Designing a minibinder against Brettanomyces DEBR0S1_16380g1_1

The site on DEBR0S1_16380g1_1 posed a mixed chemical problem: an exposed strand edge offered backbone hydrogen bonds, while the side chains on and around it formed a greasy surface bordered by charges. All structures and outcomes described here were computed, and no affinity was measured.

Target sequence, possibly a single domain of the protein: MSGRQDLQTQYNTYQQQIQDLSEKLVQIDSDLHEHEVVVATLRNLPENRRCWRMVDSCLVEMSCKDAVAALSSAITGMKKSTKRMSDEVGKKREEFTQWKQKNNVRIVRAE

Starting binder, 85 residues: VIFYVLEKDKDGYYELYRISSKGKETPIMRFFIKNGKGVGFYYKKDPKYFVVDLTTNSVKVTAKKSDFTEEDLEEIKEILKKLLQ

A model of the two together, with the target as the first chain:
Amino acid sequence: MSGRQDLQTQYNTYQQQIQDLSEKLVQIDSDLHEHEVVVATLRNLPENRRCWRMVDSCLVEMSCKDAVAALSSAITGMKKSTKRMSDEVGKKREEFTQWKQKNNVRIVRAE
Amino acid sequence: VIFYVLEKDKDGYYELYRISSKGKETPIMRFFIKNGKGVGFYYKKDPKYFVVDLTTNSVKVTAKKSDFTEEDLEEIKEILKKLLQ
């Protein structure tokens, strides 16, 4: 078994990895929610209504039908990504729990 | 995610709305096109009268009795320029 410095390094690595994944998940969930709210509003409009999407300070013209389709496709993709990432976070957290038990690690407040 | 939506109402006016990232519709401008000119109101803060010359590849905005910021003028120009493609 490695020394205490090796365990501390492994502990910090687990914490950083879990934090990074969790922050990315929060960002994707926020984007997903925005897409769902916007598409709900767009669905109230006639399908042939002229729309422009703001992309990097540029306006891209499309019909409301096409806008709804594009956002719905993105929502589907983000839901799949959110599920995968949520599972990944869960797996990493379980891995961390098993690592702590295996090494009889008490929680160390790193300073 | 931000969209702009254009509607032509029963009176023949164009009405431009913005849909925010929270899904709220906000009117941006209401205008009429006559003889290659757009004439109407910009609603960002108070209704502000404008005239836009659409007969050239450039867009010139004339504001009457209002203090348009440079940002407001650029927004109006960009939106109207895209509408005329």

The binder's first strand paired with the target's edge, with Ile2, Tyr4 and Leu6 making backbone hydrogen bonds to target Met54, Trp52 and Arg50, respectively. Binder Phe3 reached among target Val38, Leu42, Arg53, Ala67 and Leu71. The binder's second strand and adjoining loop faced the target helix bearing Thr41, and its own helix ended beside target Trp52 and Leu59. This design served as the first running best.

1. Y4M rendered the binder far less potent in predicted binding. In the first strand, Tyr4 had lain against target Trp52, Met54 and Leu59, and with methionine there the binder could not be placed reliably. A flexible chain was probably a poor substitute for the broad ring.

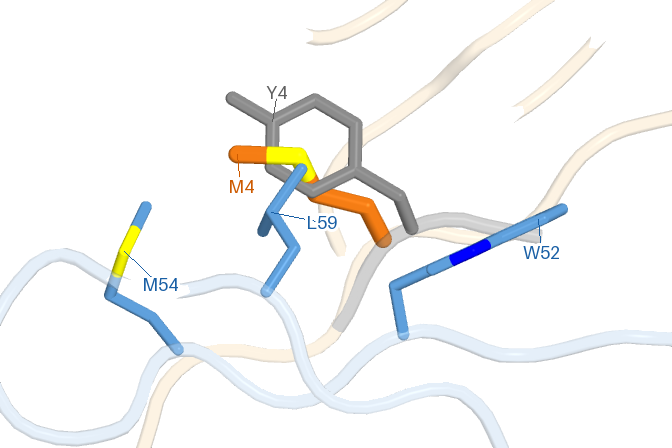
Y4M beside target Trp52, Met54 and Leu59, with the old side chain gray, the new one orange and target residues blue. In every panel, a dashed line is a polar contact in that particular model; the text follows the consensus of the predictions, so the two can differ.

2. As for I79L, the binder ended up with better predicted binding and became the running best. This helix position only grazed target Leu59 before and after, so the contacts did not explain the gain. Leucine's greater preference for helices may have helped.

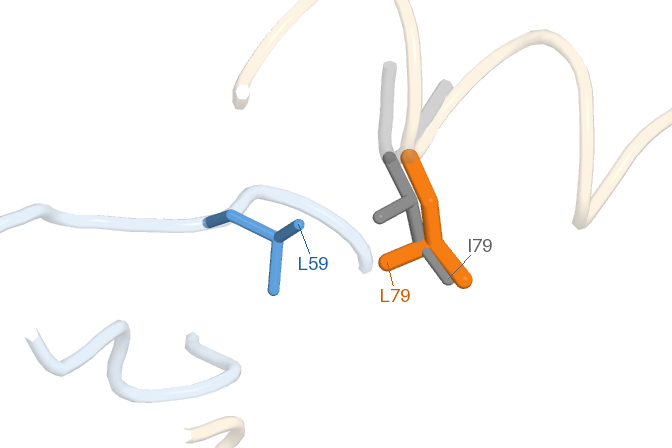
I79L beside target Leu59.

3. The binder was altered by I19L, K22R and L83A, and its modelled grip loosened. Position 19 still met target Thr41 and Leu42, and loop position 22 still brushed Val37. Ala83 gave up contact with target Trp52, which binder Lys82 picked up, and both formed backbone hydrogen bonds to Arg50. Binder Val1 lost target Val38, and Gly23 lost its hydrogen bond to Thr41. This variant alone could not apportion the blame.

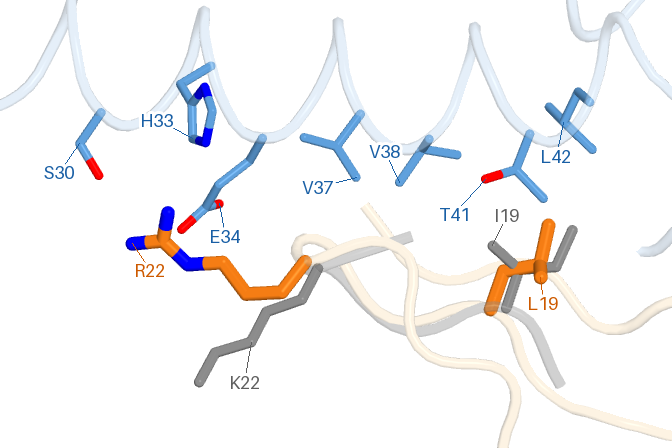
I19L and K22R near target Val37, Thr41 and Leu42.

4. V1K, L6W and K82Y made the binder much less potent in the prediction, and no dependable complex emerged. Previously Val1 had touched target His35, Val38 and Leu71, Leu6 had touched Trp52, and Lys82 had touched Leu59. A charged side chain in a largely greasy spot or crowding by the new rings could have been responsible.

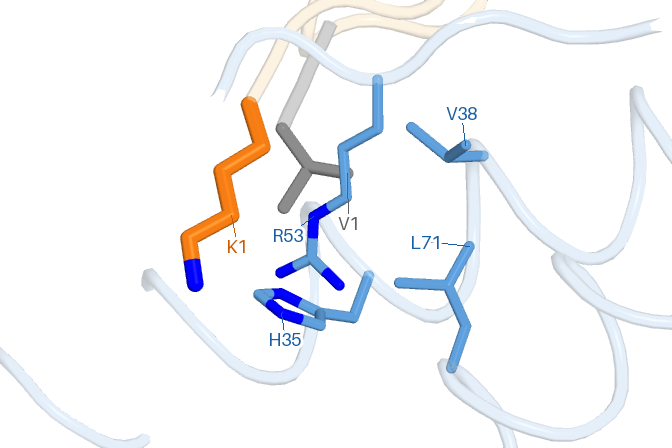
V1K near target His35, Val38 and Leu71.

5. With I19L alone, the binder was predicted to bind worse. Leucine kept the second strand's contacts with target Thr41 and Leu42, but the losses at binder Val1 and Gly23 seen in variant 3 recurred, and Leu6 lost its backbone bond to target Arg50. Isoleucine, which branches next to the backbone and favors strands, may have held this region in better alignment.

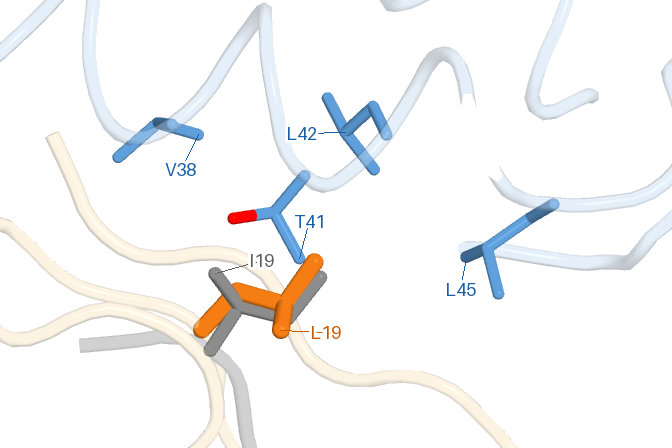
I19L beside target Val38, Thr41, Leu42 and Leu45.

6. The swap S21V kept the computed grip about as it was, and was not carried forward. Either loop residue rested against target Glu34. Binder Val1 gained a backbone hydrogen bond to Glu34 and Ile19 reached Val38, while Leu6 lost its bond to target Arg50 and Glu25 left Thr41. The gains and losses may have cancelled.

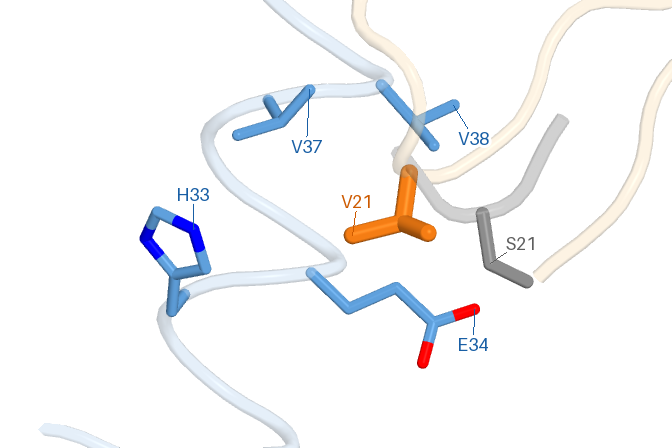
S21V near target Glu34, Val37 and Val38.

7. F3L and K82V left the binder less potent in predicted binding. Leu3 retained target Leu42 and Arg53 but no longer reached Val38, Ala67 or Leu71, and binder Glu7 lost its salt bridge to Arg49. On the helix, Val82 kept target Leu59 and added Trp52. An underfilled pocket around position 3 was a plausible cause, although neither swap was tested alone.

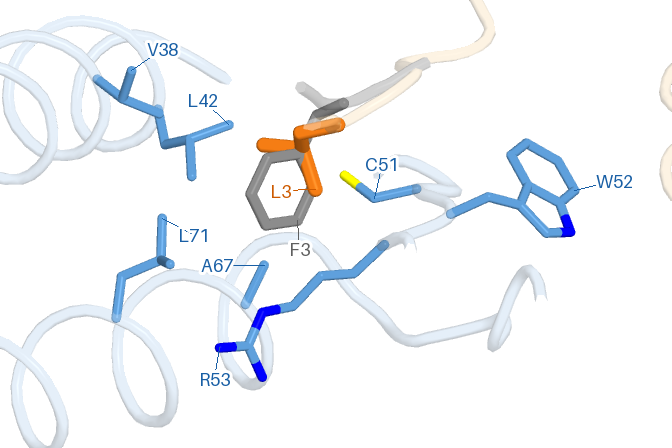
F3L among target Val38, Leu42, Arg53, Ala67 and Leu71.

8. As for E25Y with K82A, the binder came out binding better in the model, and both swaps joined I79L in the running best. In the loop, Glu25 had touched target Thr41, whereas Tyr25 also reached Leu45, plausibly covering more nonpolar surface. Ala82 still met target Leu59. Binder Ile19 gained target Val38, and Tyr4 lost Met54. The credit belonged to the pair.

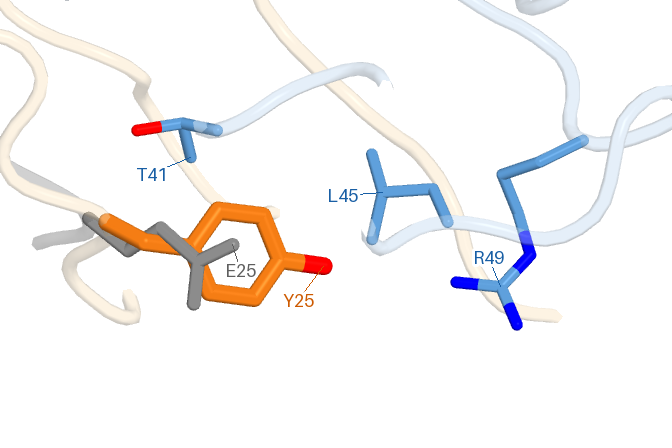
E25Y beside target Thr41, Leu45 and Arg49.

9. The binder received F3Y, S21P and L83K, and its predicted grip loosened sharply, leaving no trustworthy bound arrangement. Tyrosine added a hydroxyl where Phe3 had occupied a mostly nonpolar pocket. Proline replaced a serine that by then hydrogen-bonded to target Glu34, and lysine brought charge where Leu83 had met Trp52. Any of these could have hurt.

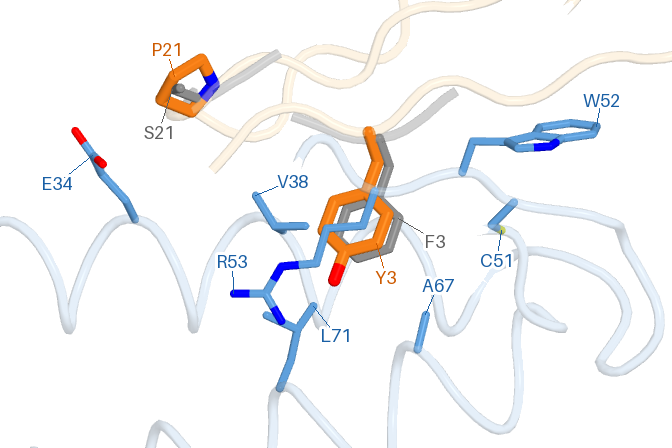
F3Y and S21P near target Glu34, Val38, Ala67 and Leu71.

10. L6V and Y25M rendered the binder neither more nor less potent in the prediction, and were not kept. Val6 preserved the backbone bond to target Arg50 and the contact with Trp52, while Met25 still spanned Thr41 and Leu45. Binder Tyr4 regained side-chain contact with Trp52. Both swapped positions seemed to tolerate another hydrophobic residue.

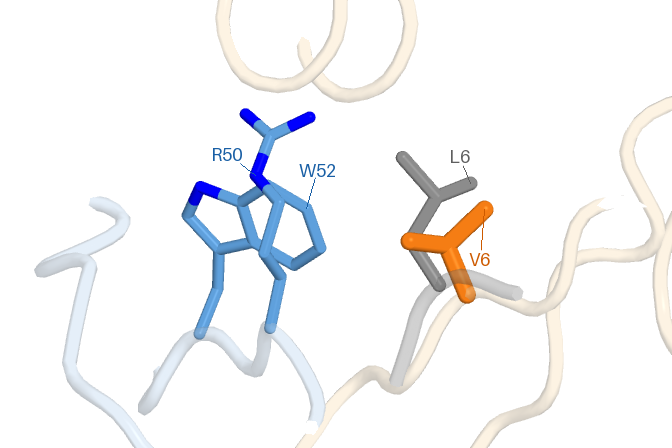
L6V beside target Arg50 and Trp52.

11. With L79K, the binder ended up with worse computed binding. Lysine actually made closer contact with target Leu59 than leucine had, but binder Val5 lost target Cys51 and Tyr25 lost Thr41. A charge beside this hydrophobic patch may have been costly, or may have shifted how the helix sat.

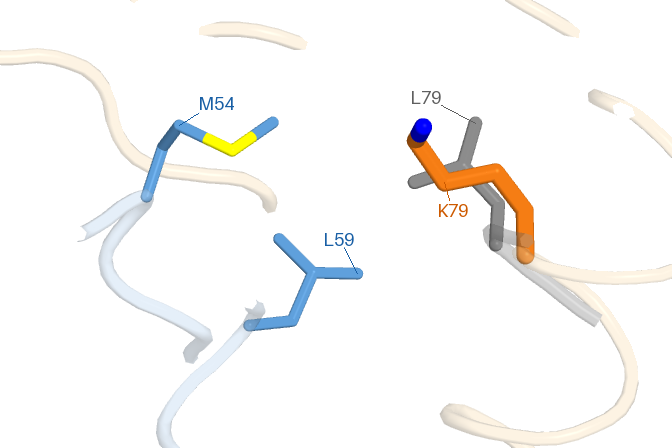
L79K near target Met54 and Leu59.

12. The binder was altered by V5I, which left its modelled grip essentially unchanged. The larger strand residue kept target Leu45 and Cys51 but lost Arg49. Binder Phe3, Tyr4 and Ser21 gained target Cys51, Met54 and Val37, respectively, while Leu6 lost its bond to Arg50 and Ile19 withdrew from Val38 and Leu42. The trade appeared even, and the running best retained Val5.

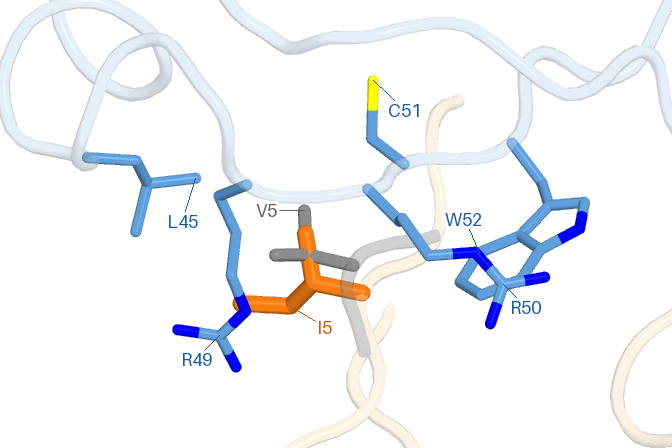
V5I beside target Leu45, Arg49 and Cys51.

13. F3W, K22P and L83M made the binder far less potent by prediction, with no credible placement on the target. Tryptophan may have been too large for the pocket that held Phe3. However, proline could also have distorted the loop near target Val37, and methionine replaced a leucine lying against Trp52, so the cause remained open.

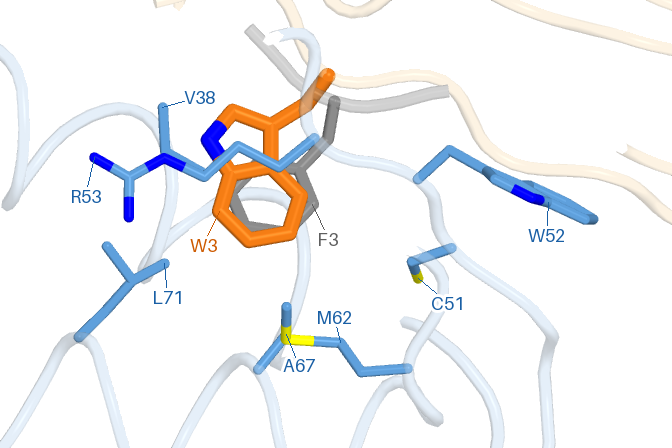
F3W among target Val38, Cys51, Met62, Ala67 and Leu71.

14. As for V5I, E78T and L83V together, the binder was predicted to bind better, and all three entered the running best. The contact shifts of variant 12 reappeared. On the helix, Thr78 lightly brushed target Ser57 as well as Leu59, and Val83 stayed against Trp52 but lacked the backbone bond that Leu83 had made to Arg50. Since V5I alone had been neutral, the helix swaps probably contributed, though the contacts did not show how.

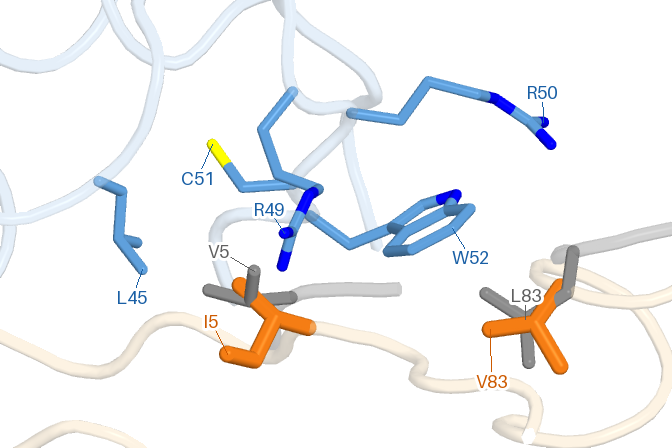
V5I and L83V near target Leu45, Arg50, Cys51 and Trp52.

15. The binder took on F3L, Y4H and T78V, and its computed grip weakened greatly. Leu3 held only target Leu42 and Cys51. His4 kept the backbone bond to target Trp52 but lost Met54 and Leu59, while Val78 merely skimmed Leu59. Binder Glu7 also lost its salt bridge. Despite gains at binder Val1 and Ile19, strand pairing apparently could not make up for the lost aromatic coverage.

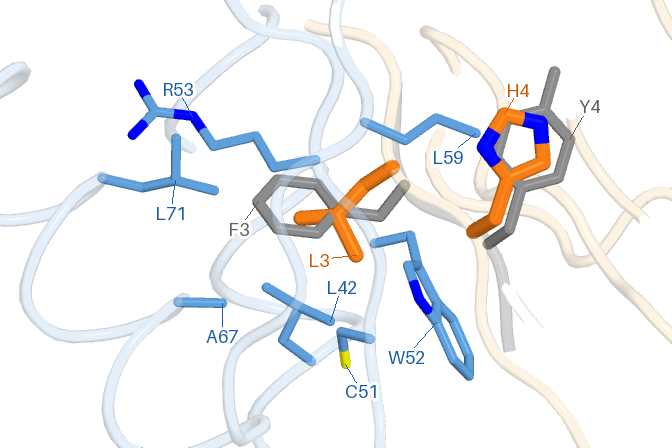
F3L and Y4H near target Leu42, Cys51, Trp52 and Leu59.

16. F3I, I19K and L79M rendered the binder much less potent in the model. Ile3 kept target Leu42, Cys51 and Arg53 but fell short of Val38, Ala67 and Leu71. Lys19 scarcely reached target Thr41, while Met79 maintained contact with Leu59. Poorer pocket filling and a new charge facing the target helix were both plausible causes.

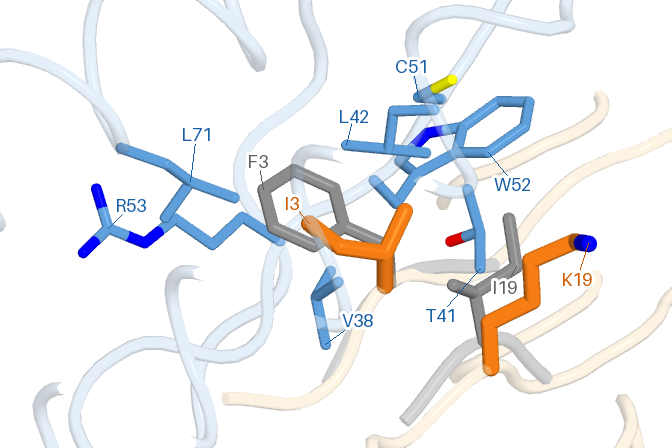
F3I and I19K near target Val38, Thr41, Leu42 and Leu71.

Variant 14 was the best design overall, carrying V5I, E25Y, E78T, I79L, K82A and L83V. Its predicted binding was far better than that of the start, and its interface was modelled with confidence.

Final binder: VIFYILEKDKDGYYELYRISSKGKYTPIMRFFIKNGKGVGFYYKKDPKYFVVDLTTNSVKVTAKKSDFTEEDLEEIKTLLKAVLQ

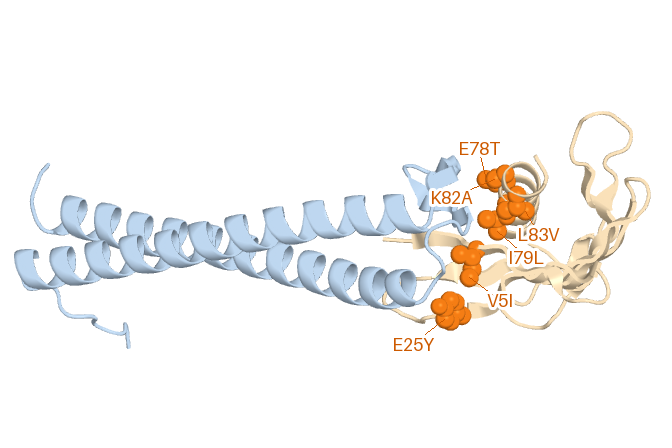
The final complex, with the target pale blue, the binder pale orange and side chains that differ from the start as orange spheres.

The predictions favored a binder strand paired through positions 2 and 4 with target Met54 and Trp52, presenting an aromatic ring on each face. Phe3 filled the pocket lined by target Val38, Leu42, Ala67 and Leu71, while Tyr4 covered Met54 and Leu59. Every variant that replaced either ring fared worse, although only Y4M did so in isolation. Aliphatic residues at binder positions 1, 5 and 6 flanked this core, and Glu7 paired with target Arg49.

Farther out, the predictions favored isoleucine over leucine at binder position 19, and tyrosine or methionine at 25 to span target Thr41 and Leu45. On the binder helix they favored uncharged residues facing target Leu59 and Trp52: leucine at 79 and, as parts of combined swaps, the compact Thr78, Ala82 and Val83. They disfavored lysine at 79. Variants with lysine at 1, 19 or 83, or proline at 21 or 22, also fared badly, which made those swaps worth avoiding, though each came with other changes.